Biochemist: The target is DegU, a bacterial transcriptional regulator, and the binder is a 76-residue minibinder.

Target sequence: MTTAATPITIMVTEDHGIVRQGIISILERQPDFTIVAEAKDGLEAVALYATHQPDITLMDLRMPNLEGVEAITRIREYSPDARIIILTTYDTDEDIYRGLQAGARGYILKDADFEDLVDAVRTVHKGKRYLPPNVALKLAERMDTEELTEREQDVLNLMVLGTSTPALAKALNISEGTVKFHINHIFQKLGVNDRTQAVIAALRRGLVRLDD

Starting binder: SAEERIKILEEVLRILIEILKEFGDEGEDFIKKIERVLEEDGEPDEKIFSLEWALIQAFSWIFYFAREREEKEKNQ

A model of the two together, with the target as the first chain:
């Protein structure tokens, strides 16, 4: 096979030297990979990204000085096309969610097979996301807990039609206090601050249909 | 030689496995995975590579557990 194409440039972040050097040593054995920077904490990662502009950044989440999720956020603030893969030992569902919300394009555990790490780098370099099935399942479970309840969906459908709080209470046979409770939860789940924003978000995201 | 390197890597990996077992059952699935690496046959270069990757993974877990223990002690 050939390495005629430009190599994929990689930055590795990891706070423990023996692990970091081990990852670098093994990745460099791939003919299409070149390690251009290594960082021992999140602050270093942000600075070295600005200097080296790697194609791919492997980002550990648990590091001193600046945690990985915040480092991802800062890098992407000035380089929105940054292609960052989370590479970490053990994570909660919240850590996974926070990392992906910060803009990570891939997620892989350090106890994955090396071939999976190589595949993740190449996949994300091509502009695709890399989410292993176990990570995808955890995301699906979290999204289910953030979905609107049936009652919240009923309230949202009527809100889009311009229905007032008293009319909502009457239509749904519940108190106005209960309606306000549901509206508040809808705002939180949609990430909006008022009724107008909620209606816009609902239409843009396909959560309601006007002709139904 | 490749055989000498394999023996060294296997010995180090066995030591790391015993250290991991001292942290309790949280790493059991990972330990079983890397014990399989010790048992599998293959071309020497492929075996060396698998052992090196397993060592990196084992160190990563040991550091994770050590940090968790240290953080627990600080909160006491």
């Amino acid at each position: 096979m050939t390495t005629a194409a430009t190599p994929i440039t990689i930055m590795v972040t990891e706070d423990h030297g023996i692990v970091r050097q081990g990852i670098i040593s093994i990745l460099e054995r791939q003919p299409d990979f070149t390690i251009v920077a290594e960082a021992k904490d999140g602050l270093e990662a942000v600075a070295l990204y600005a200097t080296h502009q790697p194609d791919i950044t492997l980002m550990d989440l648990r590091m001193p000085n600046l945690e990985g999720v915040e480092a991802i956020t800062r890098i992407r603030e000035y380089s929105p096309d940054a292609r960052i893969i989370i590479l970490t030992t053990y994570d909660t569902d919240e850590d996974i969610y926070r990392g992906l919300q910060a803009g990570a394009r891939g997620y892989i555990l350090k106890d994955a097979d090396f071939e999976d790490l190589v595949d993740a780098v190449r996949t994300v370099h091509k502009g695709k996301r890399y989410l292993p099935p176990n990570v995808a399942l955890k995301l699906a479970e979290r999204m289910d807990t953030e979905e609107l309840t049936e009652r919240e969906q009923d309230v949202l459908n009527l809100m889009v039609l311009g229905t007032s709080t008293p009319a909502l209470a009457k239509a749904l046979n519940i108190s106005e206090g209960t309606v306000k409770f549901h509206i508040n939860h809808i705002f939180q789940k949609l990430g909006v601050n008022d009724r107008t924003q909620a209606v816009i978000a609902a239409l843009r995201r396909g959560l309601v249909r006007l002709d139904d | 030689s490749a055989e000498e390197r394999i023996k060294i890597l296997e010995e180090v990996l066995r030591i790391l496995i015993e250290i991991l077992k001292e942290f309790g059952d949280e790493g059991e699935d990972f330990i079983k995975k890397i014990e399989r690496v010790l048992e599998e046959d293959g071309e020497p270069d492929e075996k060396i590579f698998s052992l090196e990757w397993a060592l990196i993974q084992a160190f990563s877990w040991i550091f994770y557990f050590a940090r968790e223990r240290e953080e627990k002690e600080k909160n006491q």

Where do they meet?

Structural biologist: On DegU's largely hydrophobic helical surface around I18, V19, I26 and F114, bordered by R29 and loops carrying D15, T89, Y90 and K110 to D113. The binder mainly uses its third helix. All structures and binding effects here are computed, not measured.

Biochemist: The starting design is our baseline, and mutations are always in the binder. What about F49L+Q57T+Y64K? F49 rests on DegU's I26, R29 and F114, Q57 hydrogen-bonds to its K110–A112 backbone, and Y64 lies against its T89 and Y90.

Structural biologist: Predicted affinity increases greatly, making this the baseline. L49 retains the target's I26 and F114, T57 meets its K110, and K64 adds a hydrogen bond to its T89 backbone. Lysine's flexible chain and polar tip may suit that loop, but the mutations share the credit.

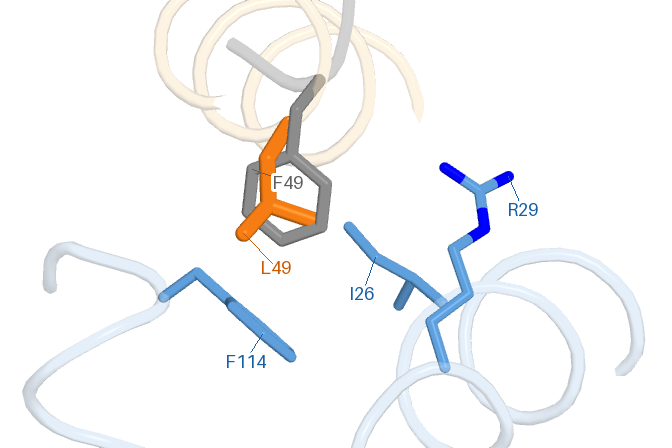
F49L, with the old side chain gray, the new one orange, and target residues I26, R29 and F114 blue. Here and below, any dashes link polar atoms that lie close in one sampled model; the text goes by what most predictions agree on, which may be fewer bonds.

Biochemist: And T57E+F63V+R67V? T57 touches DegU's K110, F63 covers its H16, I18 and V19, and R67 forms a salt bridge with its D15.

Structural biologist: This mutant underperforms badly in silico, with no reliable binding geometry. Valine probably replaces neither the ring's reach nor arginine's charge.

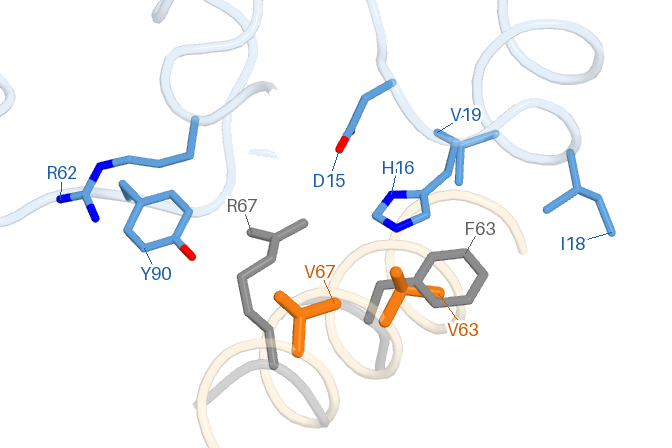
F63V+R67V laid onto the baseline pose, near target D15, H16, I18 and V19.

Biochemist: How does S50I+F63A+R67T fare? S50 has no stable partner, while F63 and R67 sit as before.

Structural biologist: Predicted affinity decreases sharply. A63 reaches only DegU's H16, and neither I50 nor T67 engages steadily. Lost hydrophobic cover and the missing salt bridge are plausible causes.

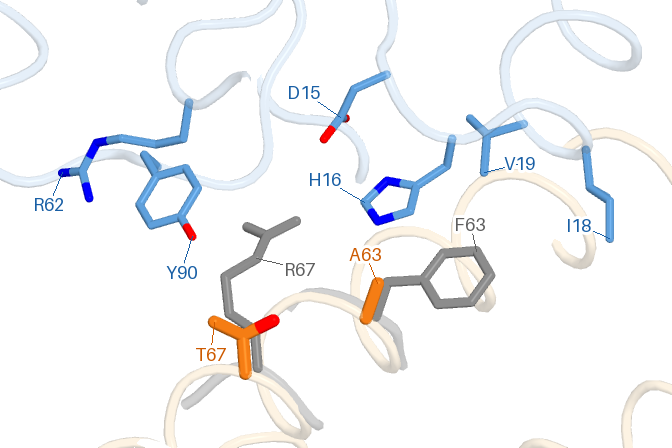
F63A+R67T beside target D15, H16, I18 and V19.

Biochemist: Take E52L+W53V+R67K. E52 pairs with DegU's R29 and R67 with its D15. W53 nestles among its I26, D113, F114 and L117 and hydrogen-bonds to its A112 backbone.

Structural biologist: It underperforms heavily in silico, and its placement is uncertain. Valine lacks the indole's bulk and hydrogen-bond donor, and leucine cannot pair with arginine, so both may hurt.

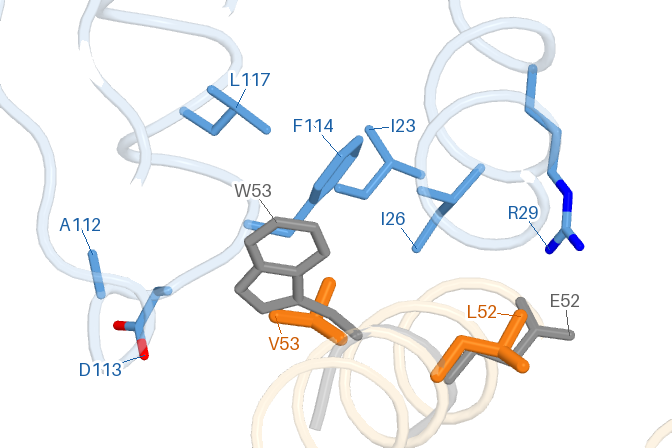
W53V+E52L superimposed on the baseline pose, with target I26, R29, A112 and F114.

Biochemist: What of E52T+I56T+N75R? E52 has that salt bridge, I56 contacts DegU's V19, G22 and I26, and N75 grazes its D211.

Structural biologist: Predicted affinity decreases. T52 touches the target's I26 instead of R29, T56 keeps its V19 and G22, and R75 finds no lasting partner. The binder's K33 also loses its bonds to the target's D111 and D113. The lost charge pairs may be responsible.

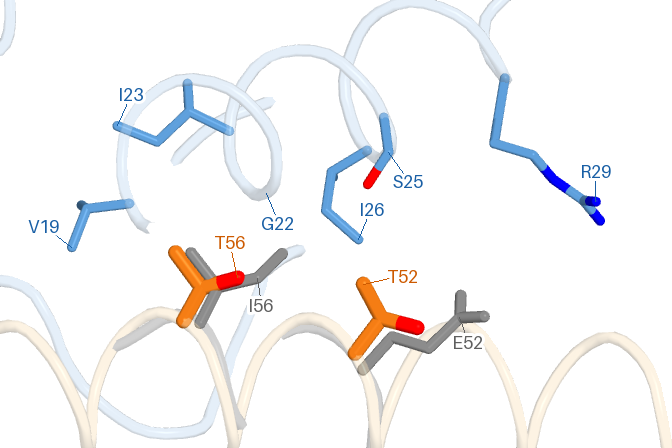
I56T+E52T near target V19, G22, I26 and R29.

Biochemist: And E52K+I56V+R67F, changing the partners of DegU's R29, its V19–I26 helix face and its D15?

Structural biologist: There is a large decrease in predicted affinity, and no dependable pose emerges. Both salt bridges become impossible, and K52 would probably face the target's like-charged R29.

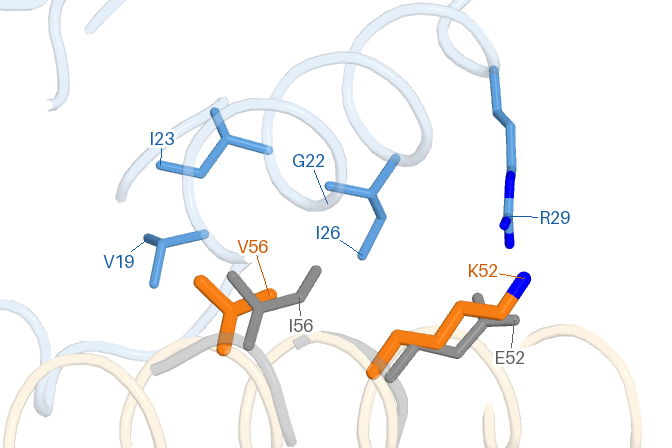
I56V+E52K placed on the baseline pose, beside target V19, G22, I26 and R29.

Biochemist: Consider R5I+E52L+W61Y. R5 sits near DegU's R29, which E52 pairs with, and W61 leans on its T89.

Structural biologist: The mutant underperforms by a wide margin in silico. Y61 adds contacts with the target's Y90 and D111, but I5 makes no steady contact and L52 only brushes its I26. Removing a like charge apparently cannot offset losing the salt bridge.

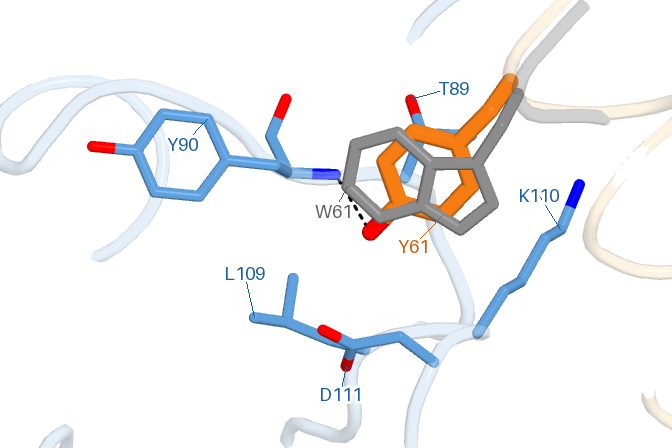
W61Y among target T89, Y90, K110 and D111.

Biochemist: What happens with L49E+E52K+R67K? L49 lies on DegU's I26 and F114, and the other two pair with its R29 and D15.

Structural biologist: Predicted affinity decreases steeply, with no trustworthy arrangement of the complex. A carboxylate on a hydrophobic patch and a charge reversal could each be costly. R67K preserves charge, and its own effect is unclear.

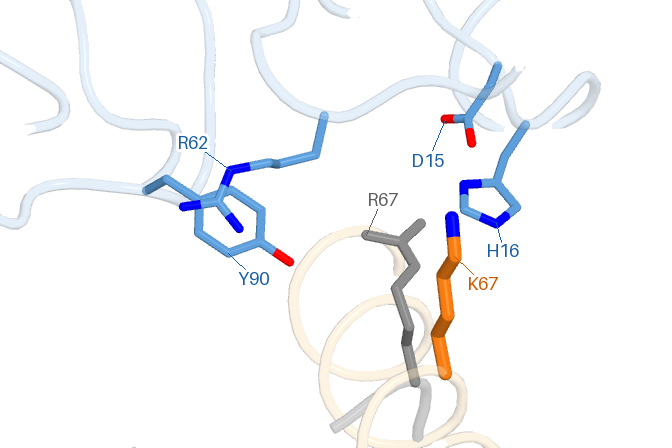
R67K overlaid on the baseline pose, near target D15, H16, R62 and Y90.

Biochemist: How about R36Q+F59L+F63M? R36 pairs with DegU's D113, F59 touches its I18, and F63 spans its H16, I18 and V19.

Structural biologist: It underperforms in silico. Q36 loses the salt bridge, L59 scarcely reaches the target's I18 and V19, and M63 keeps only its H16. The rings probably cover this patch better than aliphatic chains do.

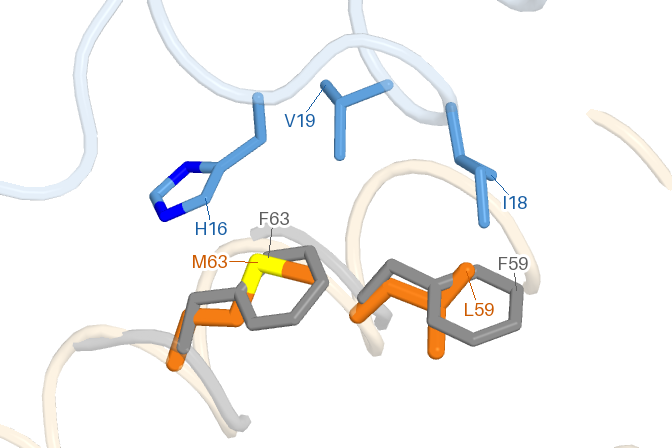
F63M+F59L against target H16, I18 and V19.

Biochemist: And G27A+F30I+W61Y? G27 has no regular target contact, F30 rests on DegU's D111, and W61 on its T89.

Structural biologist: This one outperforms in silico and becomes the baseline. I30 keeps the target's D111, Y61 spreads across its T89, K110 and D111, and the binder's K33 switches its salt bridge from D113 to D111. A27 stays off the target but may steady its own helix. Tyrosine seems to fit these loops, which suggests the earlier W61Y mutant suffered from its other mutations.

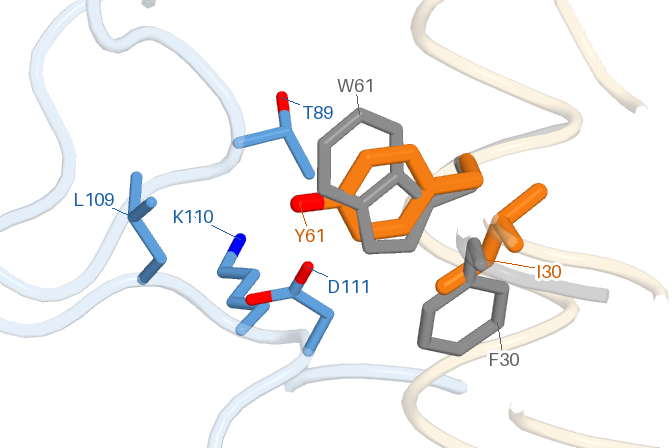
W61Y+F30I beside target T89, K110 and D111.

Biochemist: What does L49Y+S60A+Y61E do? L49 contacts DegU's I26 and F114, S60 its K110, and Y61 its T89, K110 and D111.

Structural biologist: Predicted affinity decreases markedly. Y49 shifts to the target's R29, A60 meets its V19, and E61 sits near its acidic D111. Repulsion and lost packing are likely contributors.

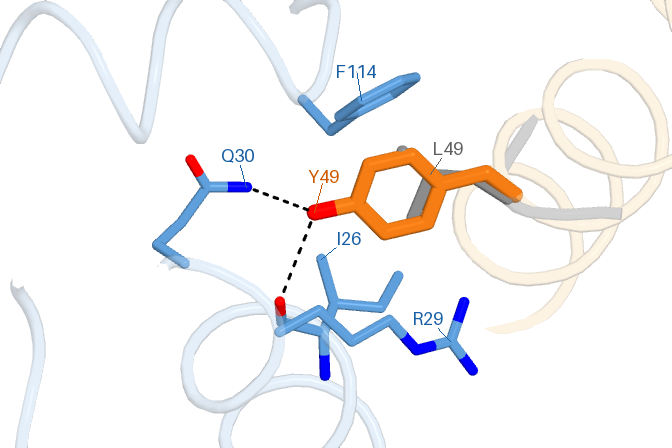
L49Y with target I26, R29, Q30 and F114.

Biochemist: And L49Y+T57Q+Y61S? L49 and Y61 sit as just described, while T57 hydrogen-bonds to DegU's K110 backbone and touches its D111.

Structural biologist: It underperforms severely in silico. Q57 regains hydrogen bonds along the target's K110–A112 backbone, but Y49 again leaves its I26 and F114, and S61 has no stable contact. Extra hydrogen bonds seem not to repay the lost packing.

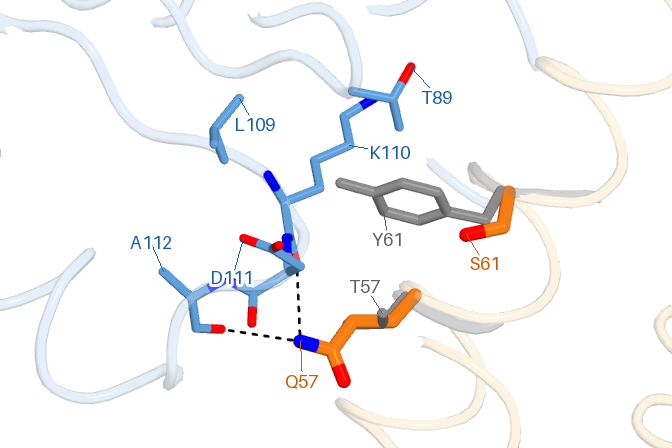
T57Q+Y61S near target T89, K110, D111 and A112.

Biochemist: Take W53L+T57H+K64L. These residues hydrogen-bond to DegU's backbone at A112, K110 and T89 respectively, and W53 also lies against its I26, F114 and L117.

Structural biologist: The decrease in predicted affinity is large, and the binding mode is unresolved. Neither leucine side chain can donate a hydrogen bond, and histidine may crowd the loop.

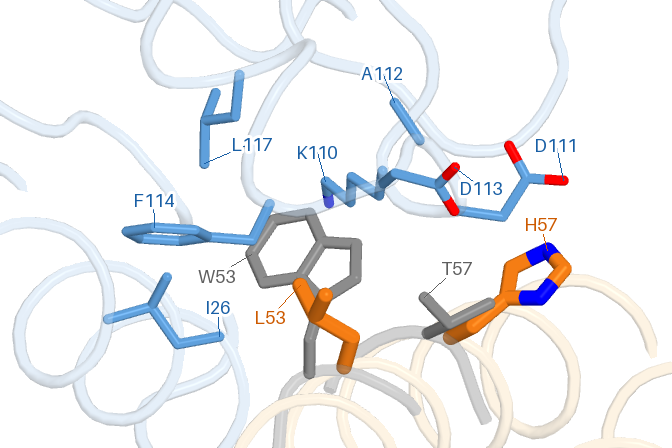
W53L+T57H with target I26, K110, A112 and F114.

Biochemist: What about Y61G+K64N+R67P? Y61 covers DegU's T89, K110 and D111, K64 its T89 and Y90, and R67 now just skims its R62, M63 and Y90.

Structural biologist: The mutant underperforms drastically in silico, without a credible pose. Glycine removes the ring, asparagine shortens the reach, and both glycine and proline may destabilize the binding helix.

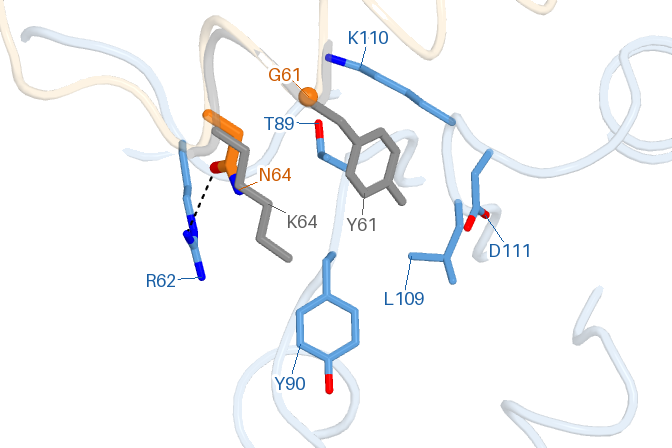
K64N+Y61G near target T89, Y90, K110 and D111.

Biochemist: And E46Y+S50K+I56T? Neither E46 nor S50 engages steadily, and I56 lies on DegU's G22, I23 and I26.

Structural biologist: Predicted affinity increases, so this becomes the baseline. Y46 and K50 both reach the target's F114, and Y46 hydrogen-bonds to its E115. T56 sits on its V19 and G22, while the binder's W53 gains its I23. The wider cover of F114 may help. I56T also appears in an earlier mutant that underperforms in silico, so its own contribution is uncertain.

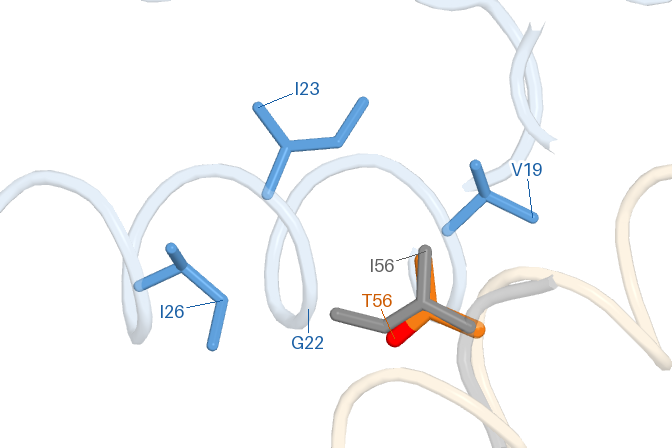
I56T beside target V19, G22, I23 and I26.

Biochemist: How does T56S+T57V+F63Y fare? T56 touches DegU's V19 and G22, T57 bonds to its K110 backbone, and F63 covers its H16, I18 and V19.

Structural biologist: It underperforms substantially in silico. S56 makes only glancing contact, V57 keeps the target's D111 but loses the hydrogen bond, and Y63 loses its I18. Small changes in methyl and hydroxyl groups may add up.

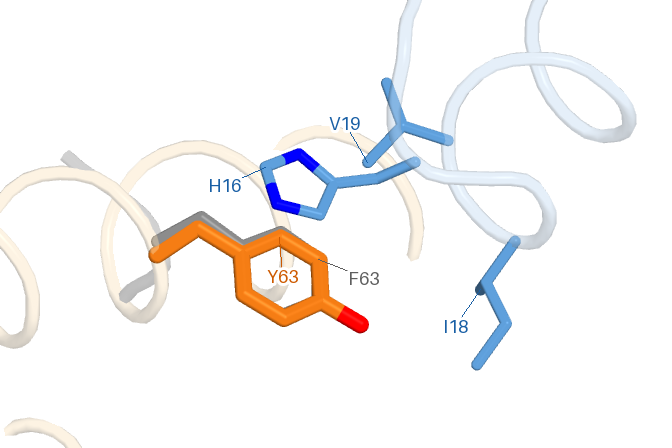
F63Y against target H16, I18 and V19.

Biochemist: Consider L49F+W53L+F59N. L49 contacts DegU's R29 and F114, W53 its I23, I26, A112, F114 and L117, and F59 its I18.

Structural biologist: Predicted affinity decreases greatly, and no convincing complex forms. The starting design accommodates F49, so losing the other two aromatics is the likelier cause.

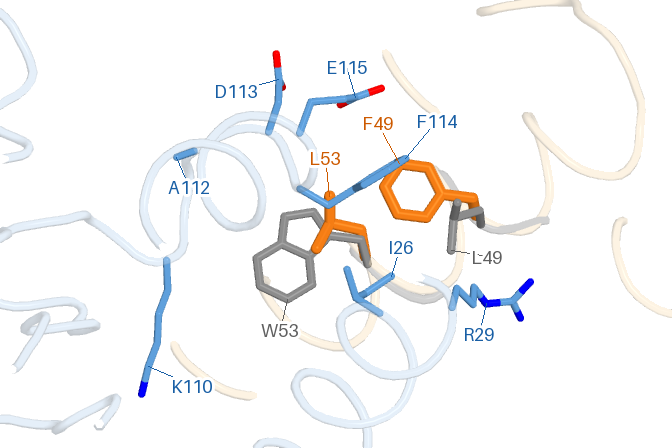
W53L+L49F mapped onto the baseline pose, with target I26, R29, A112 and F114.

Biochemist: And Y46E+L49V+S60A? Y46 meets DegU's F114 and E115, L49 its R29 and F114, and S60 its K110.

Structural biologist: Predicted affinity is essentially unchanged, and the baseline stays. V49 keeps leucine's partners, and A60 touches the target's V19 and K110. The binder's E46 and K50 now lack steady contacts, so that extra cover seems dispensable or compensated. The contacts don't settle which.

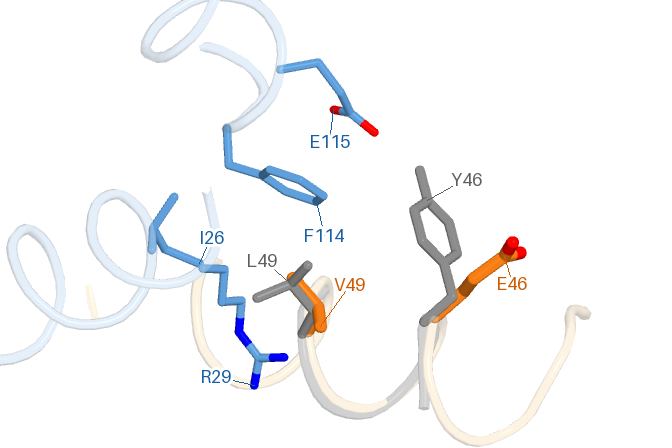
L49V+Y46E near target I26, R29, F114 and E115.

Biochemist: Which design is best overall?

Structural biologist: The one carrying G27A+F30I+E46Y+F49L+S50K+I56T+Q57T+W61Y+Y64K. It far outperforms the start in silico, with a confidently modelled interface.

Final binder: SAEERIKILEEVLRILIEILKEFGDEAEDIIKKIERVLEEDGEPDYKILKLEWALTTAFSYIFKFAREREEKEKNQ

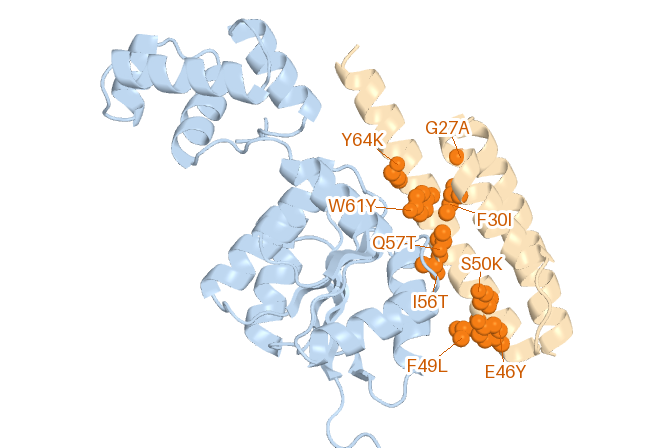
The final complex, with the target pale blue, the binder pale orange, and side chains that differ from the start as orange spheres.

Biochemist: What does DegU want from a binder?

Structural biologist: Mutations always come in groups here, so individual preferences are inferences. The predictions favor a hydrophobic center, with binder W53 against the target's I23, I26, F114 and L117, and binder F59 and F63 over its I18 region. Leucine or valine suits binder position 49, threonine fits at 56, and serine or alanine at 60. Along the target's loops, they favor packing and polar groups from binder T57, Y61 and K64. At the edges, they favor binder E52 opposite the target's R29 and binder R67 near its D15, while Y46 and K50 look optional.

They disfavor shrinking the binder's aromatics at 53, 59 and 63, removing or reversing the charge at 52, placing tyrosine or glutamate at 49, putting an acidic or tiny residue at 61, and breaking the binding helix with glycine or proline.